# Interface changes in a minibinder against MtbC1

The target was the methanogenic corrinoid protein MtbC1.

Target sequence: MTKEKMLKEIAENLVEMEPENVVKLCNEALNLGILPEEIIDNGLIAGMDEVGKLYEEEEYFVPEVLICADALYAGLDVVKPHITTEDATKPIKVVIGVVQGDTHDIGKIL

Starting binder sequence: KKDKKDKKEELLALMESVLDKYADIADWISKVSSSSSNSSTAKVLAKLGPVFGVIAAIVKKEMEKMQ

Predicted structure:
Amino acid sequence: MTKEKMLKEIAENLVEMEPENVVKLCNEALNLGILPEEIIDNGLIAGMDEVGKLYEEEEYFVPEVLICADALYAGLDVVKPHITTEDATKPIKVVIGVVQGDTHDIGKIL
Amino acid sequence: KKDKKDKKEELLALMESVLDKYADIADWISKVSSSSSNSSTAKVLAKLGPVFGVIAAIVKKEMEKMQ
């Protein structure tokens, strides 16, 4: 599974109104070492760009856009913990050792 | 009538949920962007703002039509 294929599948599942699959693929992408920024930019945003196109072409309407937006939020909830407020230091691990260590363990389990 | 009212209420509830989540995400983007020194991260998060802005505009316009 290449990075480009993984990101494409995230975008496609977002467009297809599959929030559960988006969450699953975002977790898999993180476990493969794909940067959170790339997941957001090339997966989630890329998918919403296509949704916007479908809406403007009157292929999608408000209900479809809302479900796709929900998939976007679900994917962001997965990715958000991996985007740190201090990119030069290990985030939060010093305080409780929970964010970075738990992420590694979660990725091994998934 | 009744079916039409029920579907309207469901759509409005979904729209309100989307707008609530938009506010939460916007706050998160602001916090991370202001505290992050990683310009690559900040640039990607800046792209999310317009995406959510378009979604919110669509939702608000549709809610006004339903009034």

All structures and binding effects described here were computed, not measured.

## The binder's helices and connecting loop

The first mutant, K21I/S36L, replaced binder K21, which formed a salt bridge with target D70 and lay against target Y73, and binder S36, a loop residue with no lasting contact. Relative to the starting design, which served as the reference, predicted affinity was neither raised nor lowered. The binder shifted: I21 kept only target Y73, binder V18 and F52 lost that ring, and K47 reached target I45. L36 grazed target I83, E86 and D87. The salt bridge appeared dispensable here.

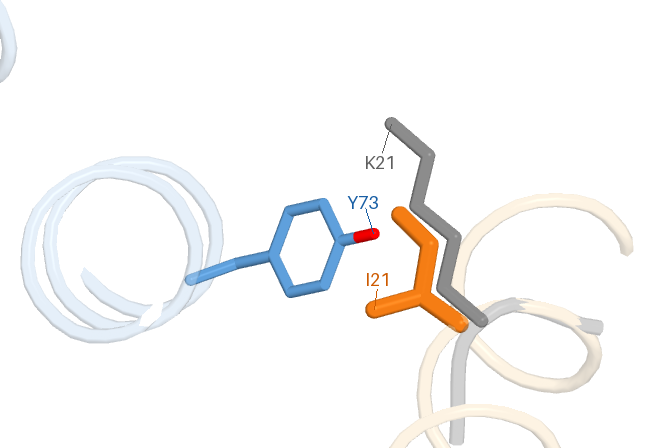
K21I beside target Y73, with the old side chain in gray, the new one in orange and the target's residues in blue. Dashes in these pictures mark polar contacts in a single prediction; some don't hold up in repeat predictions, and the text doesn't count them.

S36N/S37K altered two binder loop serines, neither steadily touching the target. With these in the sequence, modelled affinity was essentially unchanged. Although the binder moved, N36 only brushed target T84 and K37 found no stable partner.

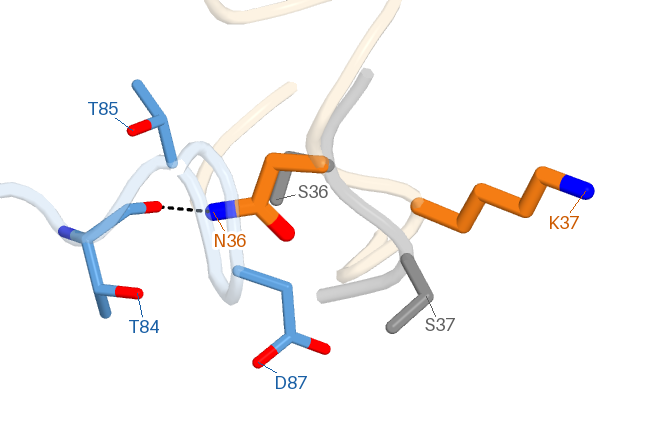
S36N and S37K with target T84, T85 and D87.

S35K/V44T changed binder S35, which skimmed target T85, and V44, which rested on target E37, I40 and D41. In this mutant, the predicted interaction was preserved. K35 met target A88, and T44 kept valine's partners, probably because threonine has a similar branched shape.

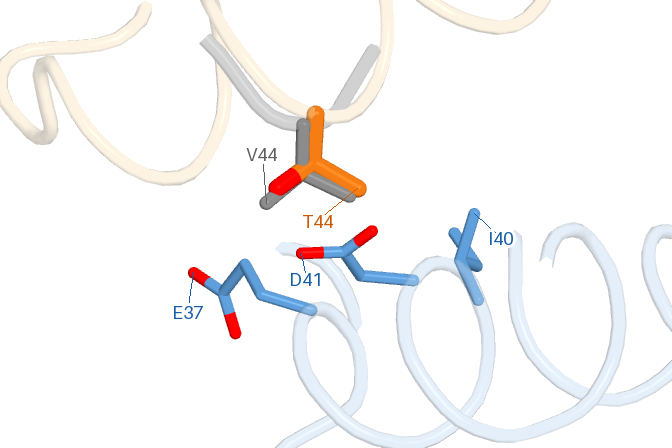
V44T with target E37, I40 and D41.

L14W/V18Q/I25A/F52A replaced binder residues that together covered target L66, L72, Y73 and L76. Relative to the reference, predicted affinity was greatly lowered, and no reliable complex was obtained. The alanines may have stripped away hydrophobic packing, or the tryptophan may have crowded the interface, but these effects could not be separated.

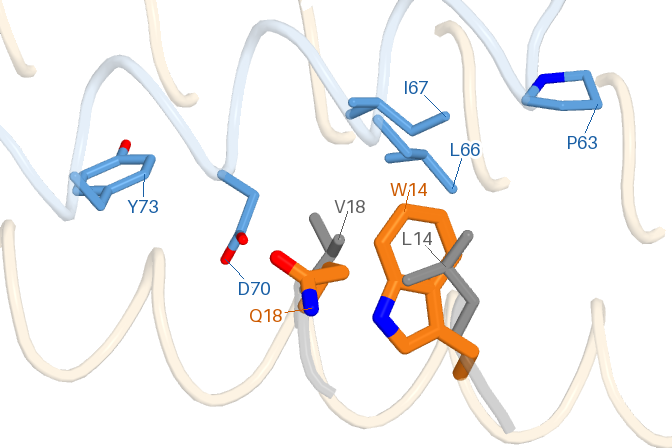
V18Q and L14W with target P63, L66, I67, D70 and Y73.

In N38L/T41V/V44P/L48F, binder N38 had grazed target E37 and T41 had hydrogen-bonded to it, while V44 and L48 shared target I40. L48 also lay against target I45 and L76. Once these changes were present, computed affinity was far lower, and the binder could not be placed with confidence. Proline may have distorted the second helix, and phenylalanine may have fitted poorly in leucine's place.

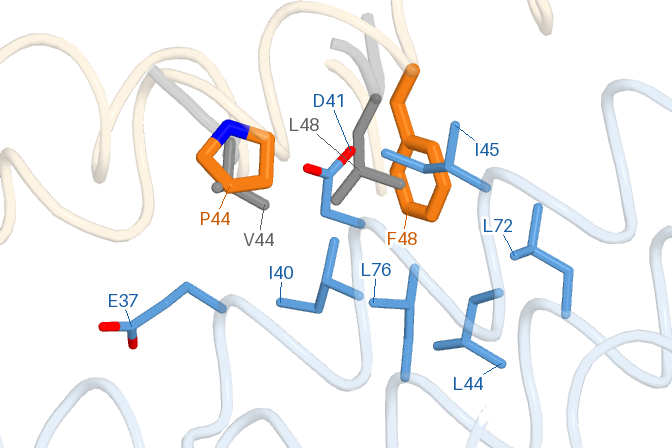
L48F and V44P with target E37, I40, D41, I45 and L76.

K21I/K47M replaced the binder lysines paired with target D70 and D41, respectively. In this mutant, the predicted interaction was severely weakened, leaving no dependable binding geometry. Since K21I had been tolerated earlier, suspicion fell on K47M or on losing both salt bridges together.

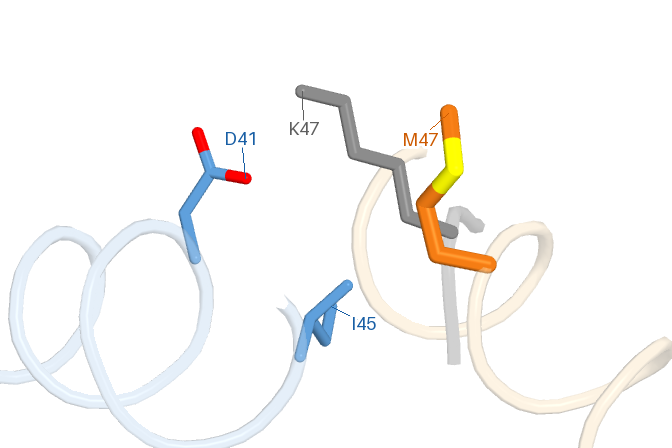
K47M with target D41 and I45.

K21E/I55V reversed the binder charge facing target D70 and shortened a side chain resting on target M48 and A69. Against the reference, expected affinity neither rose nor fell. In a shifted complex, E21 stayed on target Y73 despite the like charge nearby, V55 retained only target A69, and V18 lost target Y73. The pairing with target D70 again seemed to contribute little.

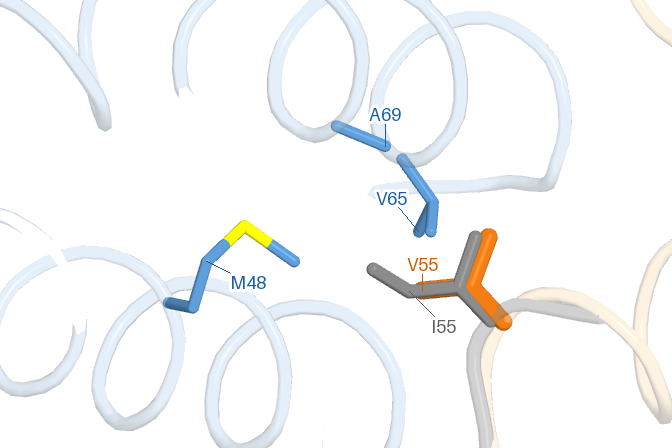
I55V with target M48, V65 and A69.

K21R/N38Y/L48F/E62Q changed the binder's partner for target D70, a loop residue near target E37, the leucine on target I40, I45 and L76, and the glutamate on target V62. With these in place, predicted affinity was much lower, and the contacts could not be resolved. L48F had now appeared in two sharply weakened mutants, suggesting that the ring suited this site poorly, although neither isolated it.

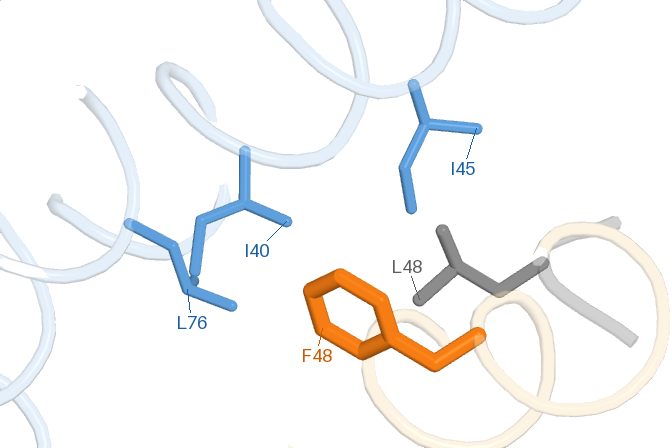
L48F with target I40, I45 and L76.

## Around target Y73, D41 and L66

Y22N/K43R replaced binder Y22, which only brushed target Y73, and K43, which had no steady partner. In this mutant, the predicted interaction was strengthened, and it became the reference. The binder repositioned, with N22 hydrogen-bonding to target Y73 and R43 forming a salt bridge with target D41. Binder L11 reached target L66, while V18 lost its backbone hydrogen bond to target Y73. Either new polar contact could have helped: a small amide suits a tyrosine hydroxyl, and arginine offers a long reach toward a carboxylate.

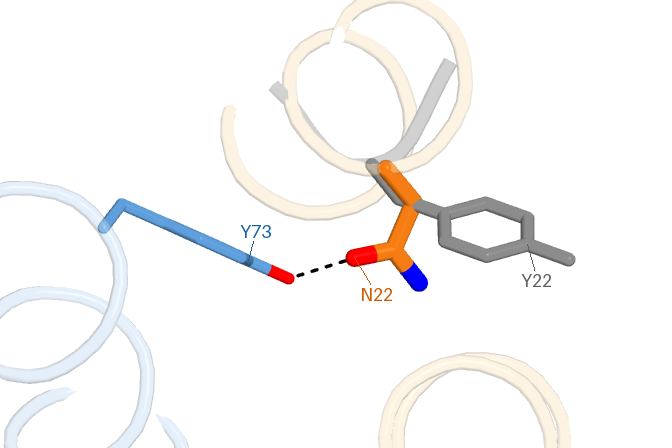
Y22N with target Y73.

K21Y/E62D changed the binder lysine on target D70 and Y73 and the glutamate on target V62. Relative to the new reference, computed affinity was lowered. Y21 kept target Y73 without the salt bridge, D62 still touched target V62, and I25 traded target Y73 for K80. Because losing the bridge had been tolerated before, the bulkier ring or the shorter acid seemed the likelier cause.

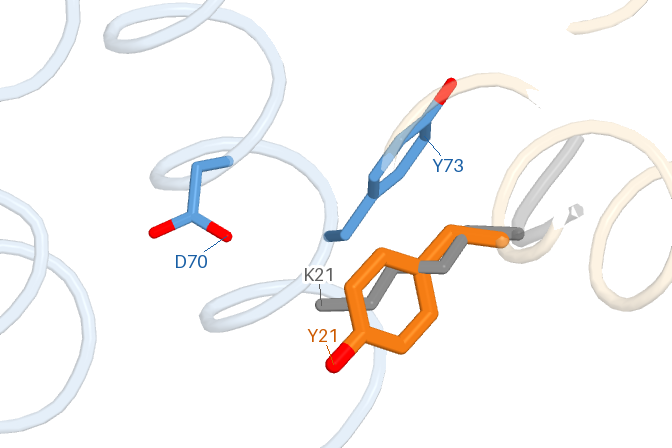
K21Y with target D70 and Y73.

L48M/I55S altered binder residues covering target I40, I45 and L76 and target M48 and A69, respectively. Once both were introduced, predicted affinity was far lower, with no trustworthy model of the complex. Serine probably removed nonpolar surface that valine had partly preserved at position 55, and flexible methionine may have been a poor substitute for leucine.

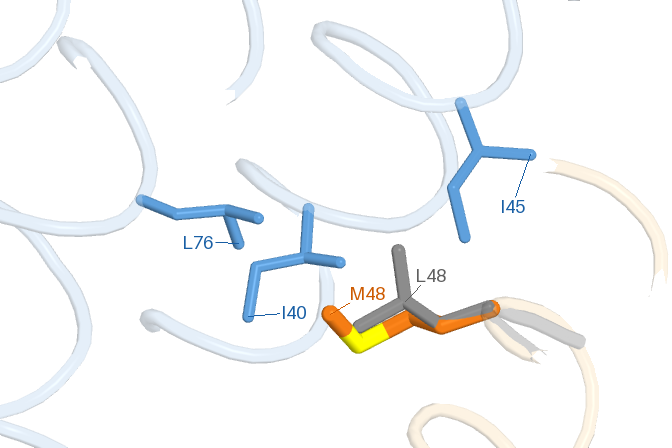
L48M with target I40, I45 and L76.

S37G/K47L replaced binder S37, which skimmed target K90, and K47, which lay against target D41 in a salt bridge. In this mutant, the modelled interaction was weakened. G37 had no steady contact, L47 merely grazed target D41 and I45, and I25 lost target Y73. Together with the K47M mutant, this suggested that a positive charge mattered at position 47, though glycine may also have loosened the loop.

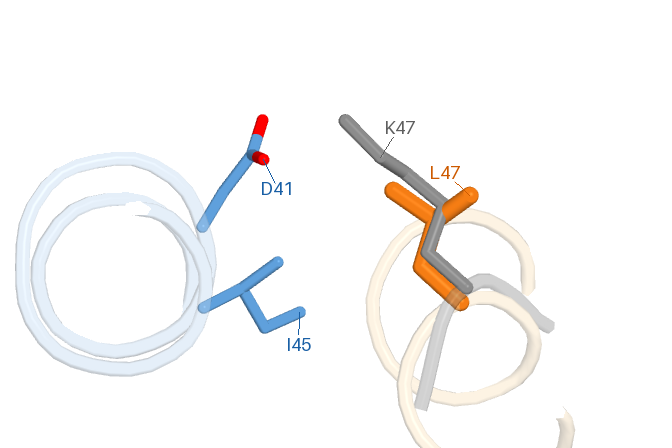
K47L with target D41 and I45.

L14D/S35R changed binder L14, which rested on target L66, and S35, which lightly touched target T85. Compared with the reference, predicted affinity was raised, and both changes were carried forward. D14 only skimmed target L66, binder L11 left target P63 and L66, and M15 gained target V62. R35 brushed target T85, E86, D87 and A88. Attraction between arginine and that acidic loop was plausible, but such faint contacts did not clearly explain the gain.

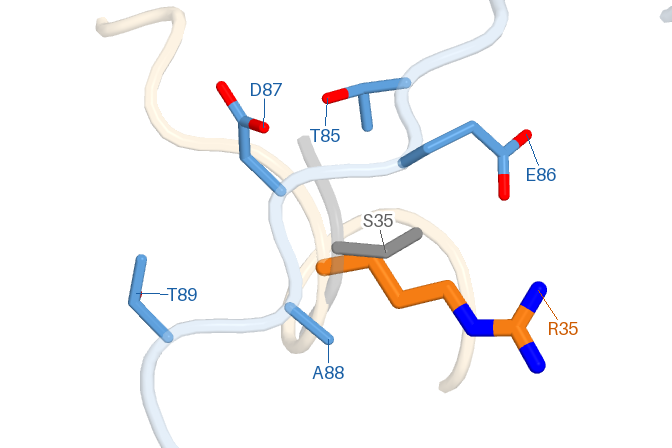
S35R with target T85, E86, D87, A88 and T89.

In V18Q/I25L/F52A/K61R, binder V18, I25 and F52 had all touched target Y73, with V18 also on target L66 and F52 on target L72 and L76. K61 had no stable partner. With these changes in the sequence, computed affinity was higher, and the mutant became the reference. Q18 kept valine's packing and added hydrogen bonds to target D70, Y73 and the backbone of target L66. L25 covered target Y73 and L76, whereas A52 and R61 made no lasting contact.

V18Q and F52A had also belonged to the much poorer mutant containing L14W and I25A, so their surroundings evidently mattered. Here glutamine's hydrogen bonds and leucine's packing may have outweighed the missing ring, although no change could be credited alone.

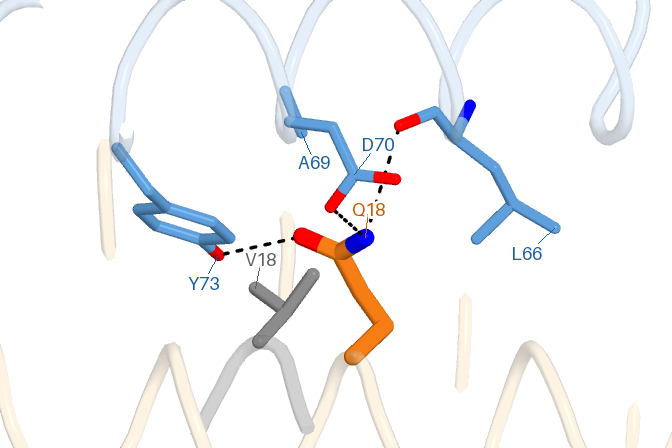
V18Q with target L66, A69, D70 and Y73.

## The rim and the hydrophobic centre

V32L/I58F enlarged binder residues lying on target T85 and Y55, respectively. In this mutant, the predicted interaction was maintained, and the reference was kept. L32 added target I83, and F58 added target V62 and V65. Hydrogen bonds appeared from binder S37, T41 and E62 to target T85, T84 and Y55, respectively, but V51 lost target M48. That central loss may have offset the gains at the rim.

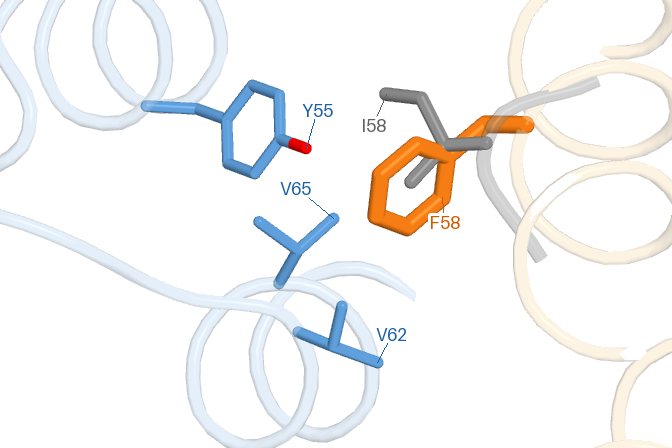
I58F with target Y55, V62 and V65.

V32A/S40T changed the binder valine on target T85 and a serine that grazed target E37. Relative to the reference, expected affinity was neither raised nor lowered. A32 lost its contact while T40 settled against target E37, suggesting that these peripheral effects were small or cancelled.

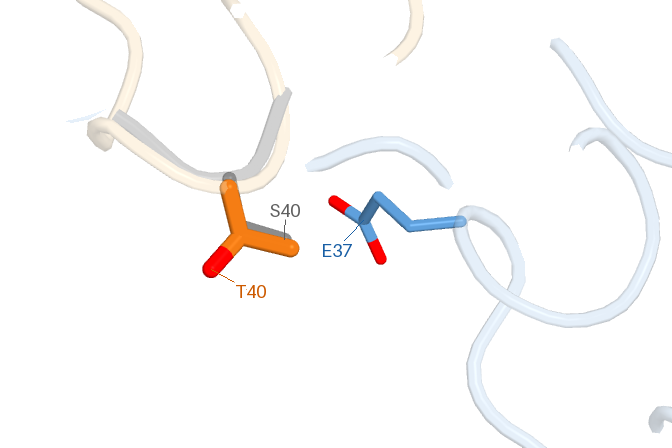
S40T with target E37.

K31H/L48K/I58R/E62I replaced binder K31, which had no steady contact, L48 on target I40, I45 and L76, I58 on target Y55, and E62 on target V62. Once these were present, predicted affinity was far lower, and the binder's placement became uncertain. Burying a lysine among nonpolar side chains was a likely cost, though the other changes could have contributed.

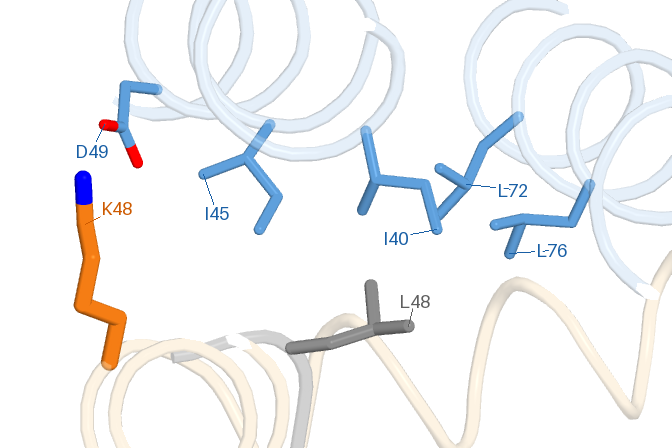
L48K with target I40, I45, D49, L72 and L76.

M15F/L25E changed binder M15, on target V62 and L66, and L25, on target Y73 and L76. In this mutant, the computed interaction was greatly weakened. F15 kept methionine's partners. E25 retained target Y73 and paired with target K80, but left target L76 and approached the negative charge of target D77. Binder Q18 lost its hydrogen bonds to the target. New packing of W28 on target L76 and V44 on target D41 apparently could not make up for that loss and an acid in a hydrophobic position.

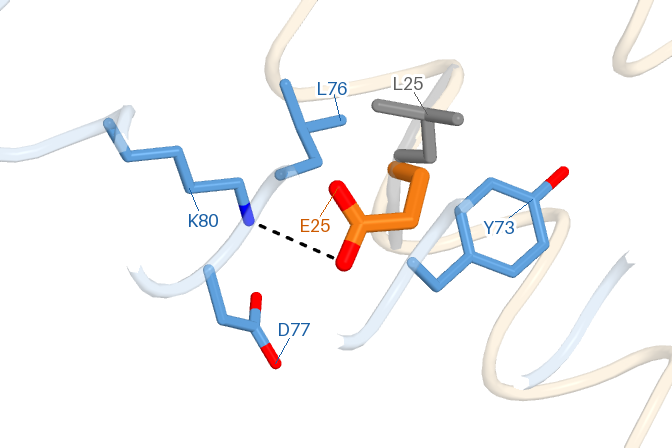
L25E with target Y73, L76, D77 and K80.

D20A/A26N altered two residues of the binder's first helix that made no steady target contact. Against the reference, predicted affinity stayed about level. Neither replacement engaged the target, consistent with positions outside the interface.

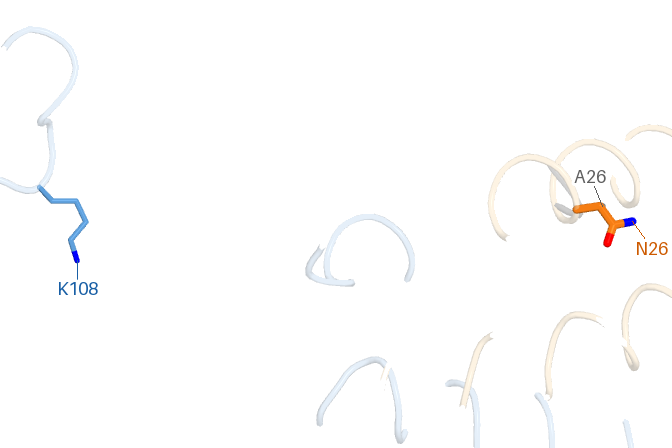
A26N with target K108.

## The interface as a whole

The best design carried L14D/V18Q/Y22N/I25L/S35R/K43R/F52A/K61R. It was predicted to bind far better than the starting design, with a confidently modelled interface.

Final binder sequence: KKDKKDKKEELLADMESQLDKNADLADWISKVSSRSSNSSTARVLAKLGPVAGVIAAIVKREMEKMQ

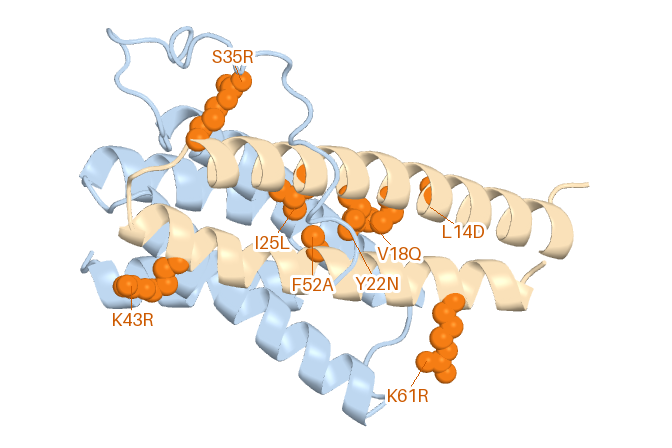
The final complex, with the target in pale blue, the binder in pale orange and side chains that differ from the start as orange spheres.

The predictions favored an aliphatic centre on the binder: leucine at 48 against target I40, I45 and L76, leucine or isoleucine at 25 near target Y73 and L76, and branched nonpolar residues at 51 and 55 over target M48 and A69. Binder M15, W28, V44 and I58 extended this surface, while the phenylalanine at 52 was dispensable in a suitable background.

Around that centre, they favored matched polar partners: glutamine at 18 and asparagine at 22 for hydrogen bonds around target D70 and Y73, and lysine at 47 facing target D41. Arginines at 35 and 43 accompanied predicted gains, although neither held a steady contact in the final model. The salt bridge from binder K21 appeared less important.

The predictions disfavored mutants that replaced binder L48, removed the charge at 47, or placed alanine or glutamate at 25, serine at 55 or proline at 44. Extra bulk at rim positions 32 and 58 brought no computed benefit. Because every mutant combined changes, these preferences for individual positions remained inferences.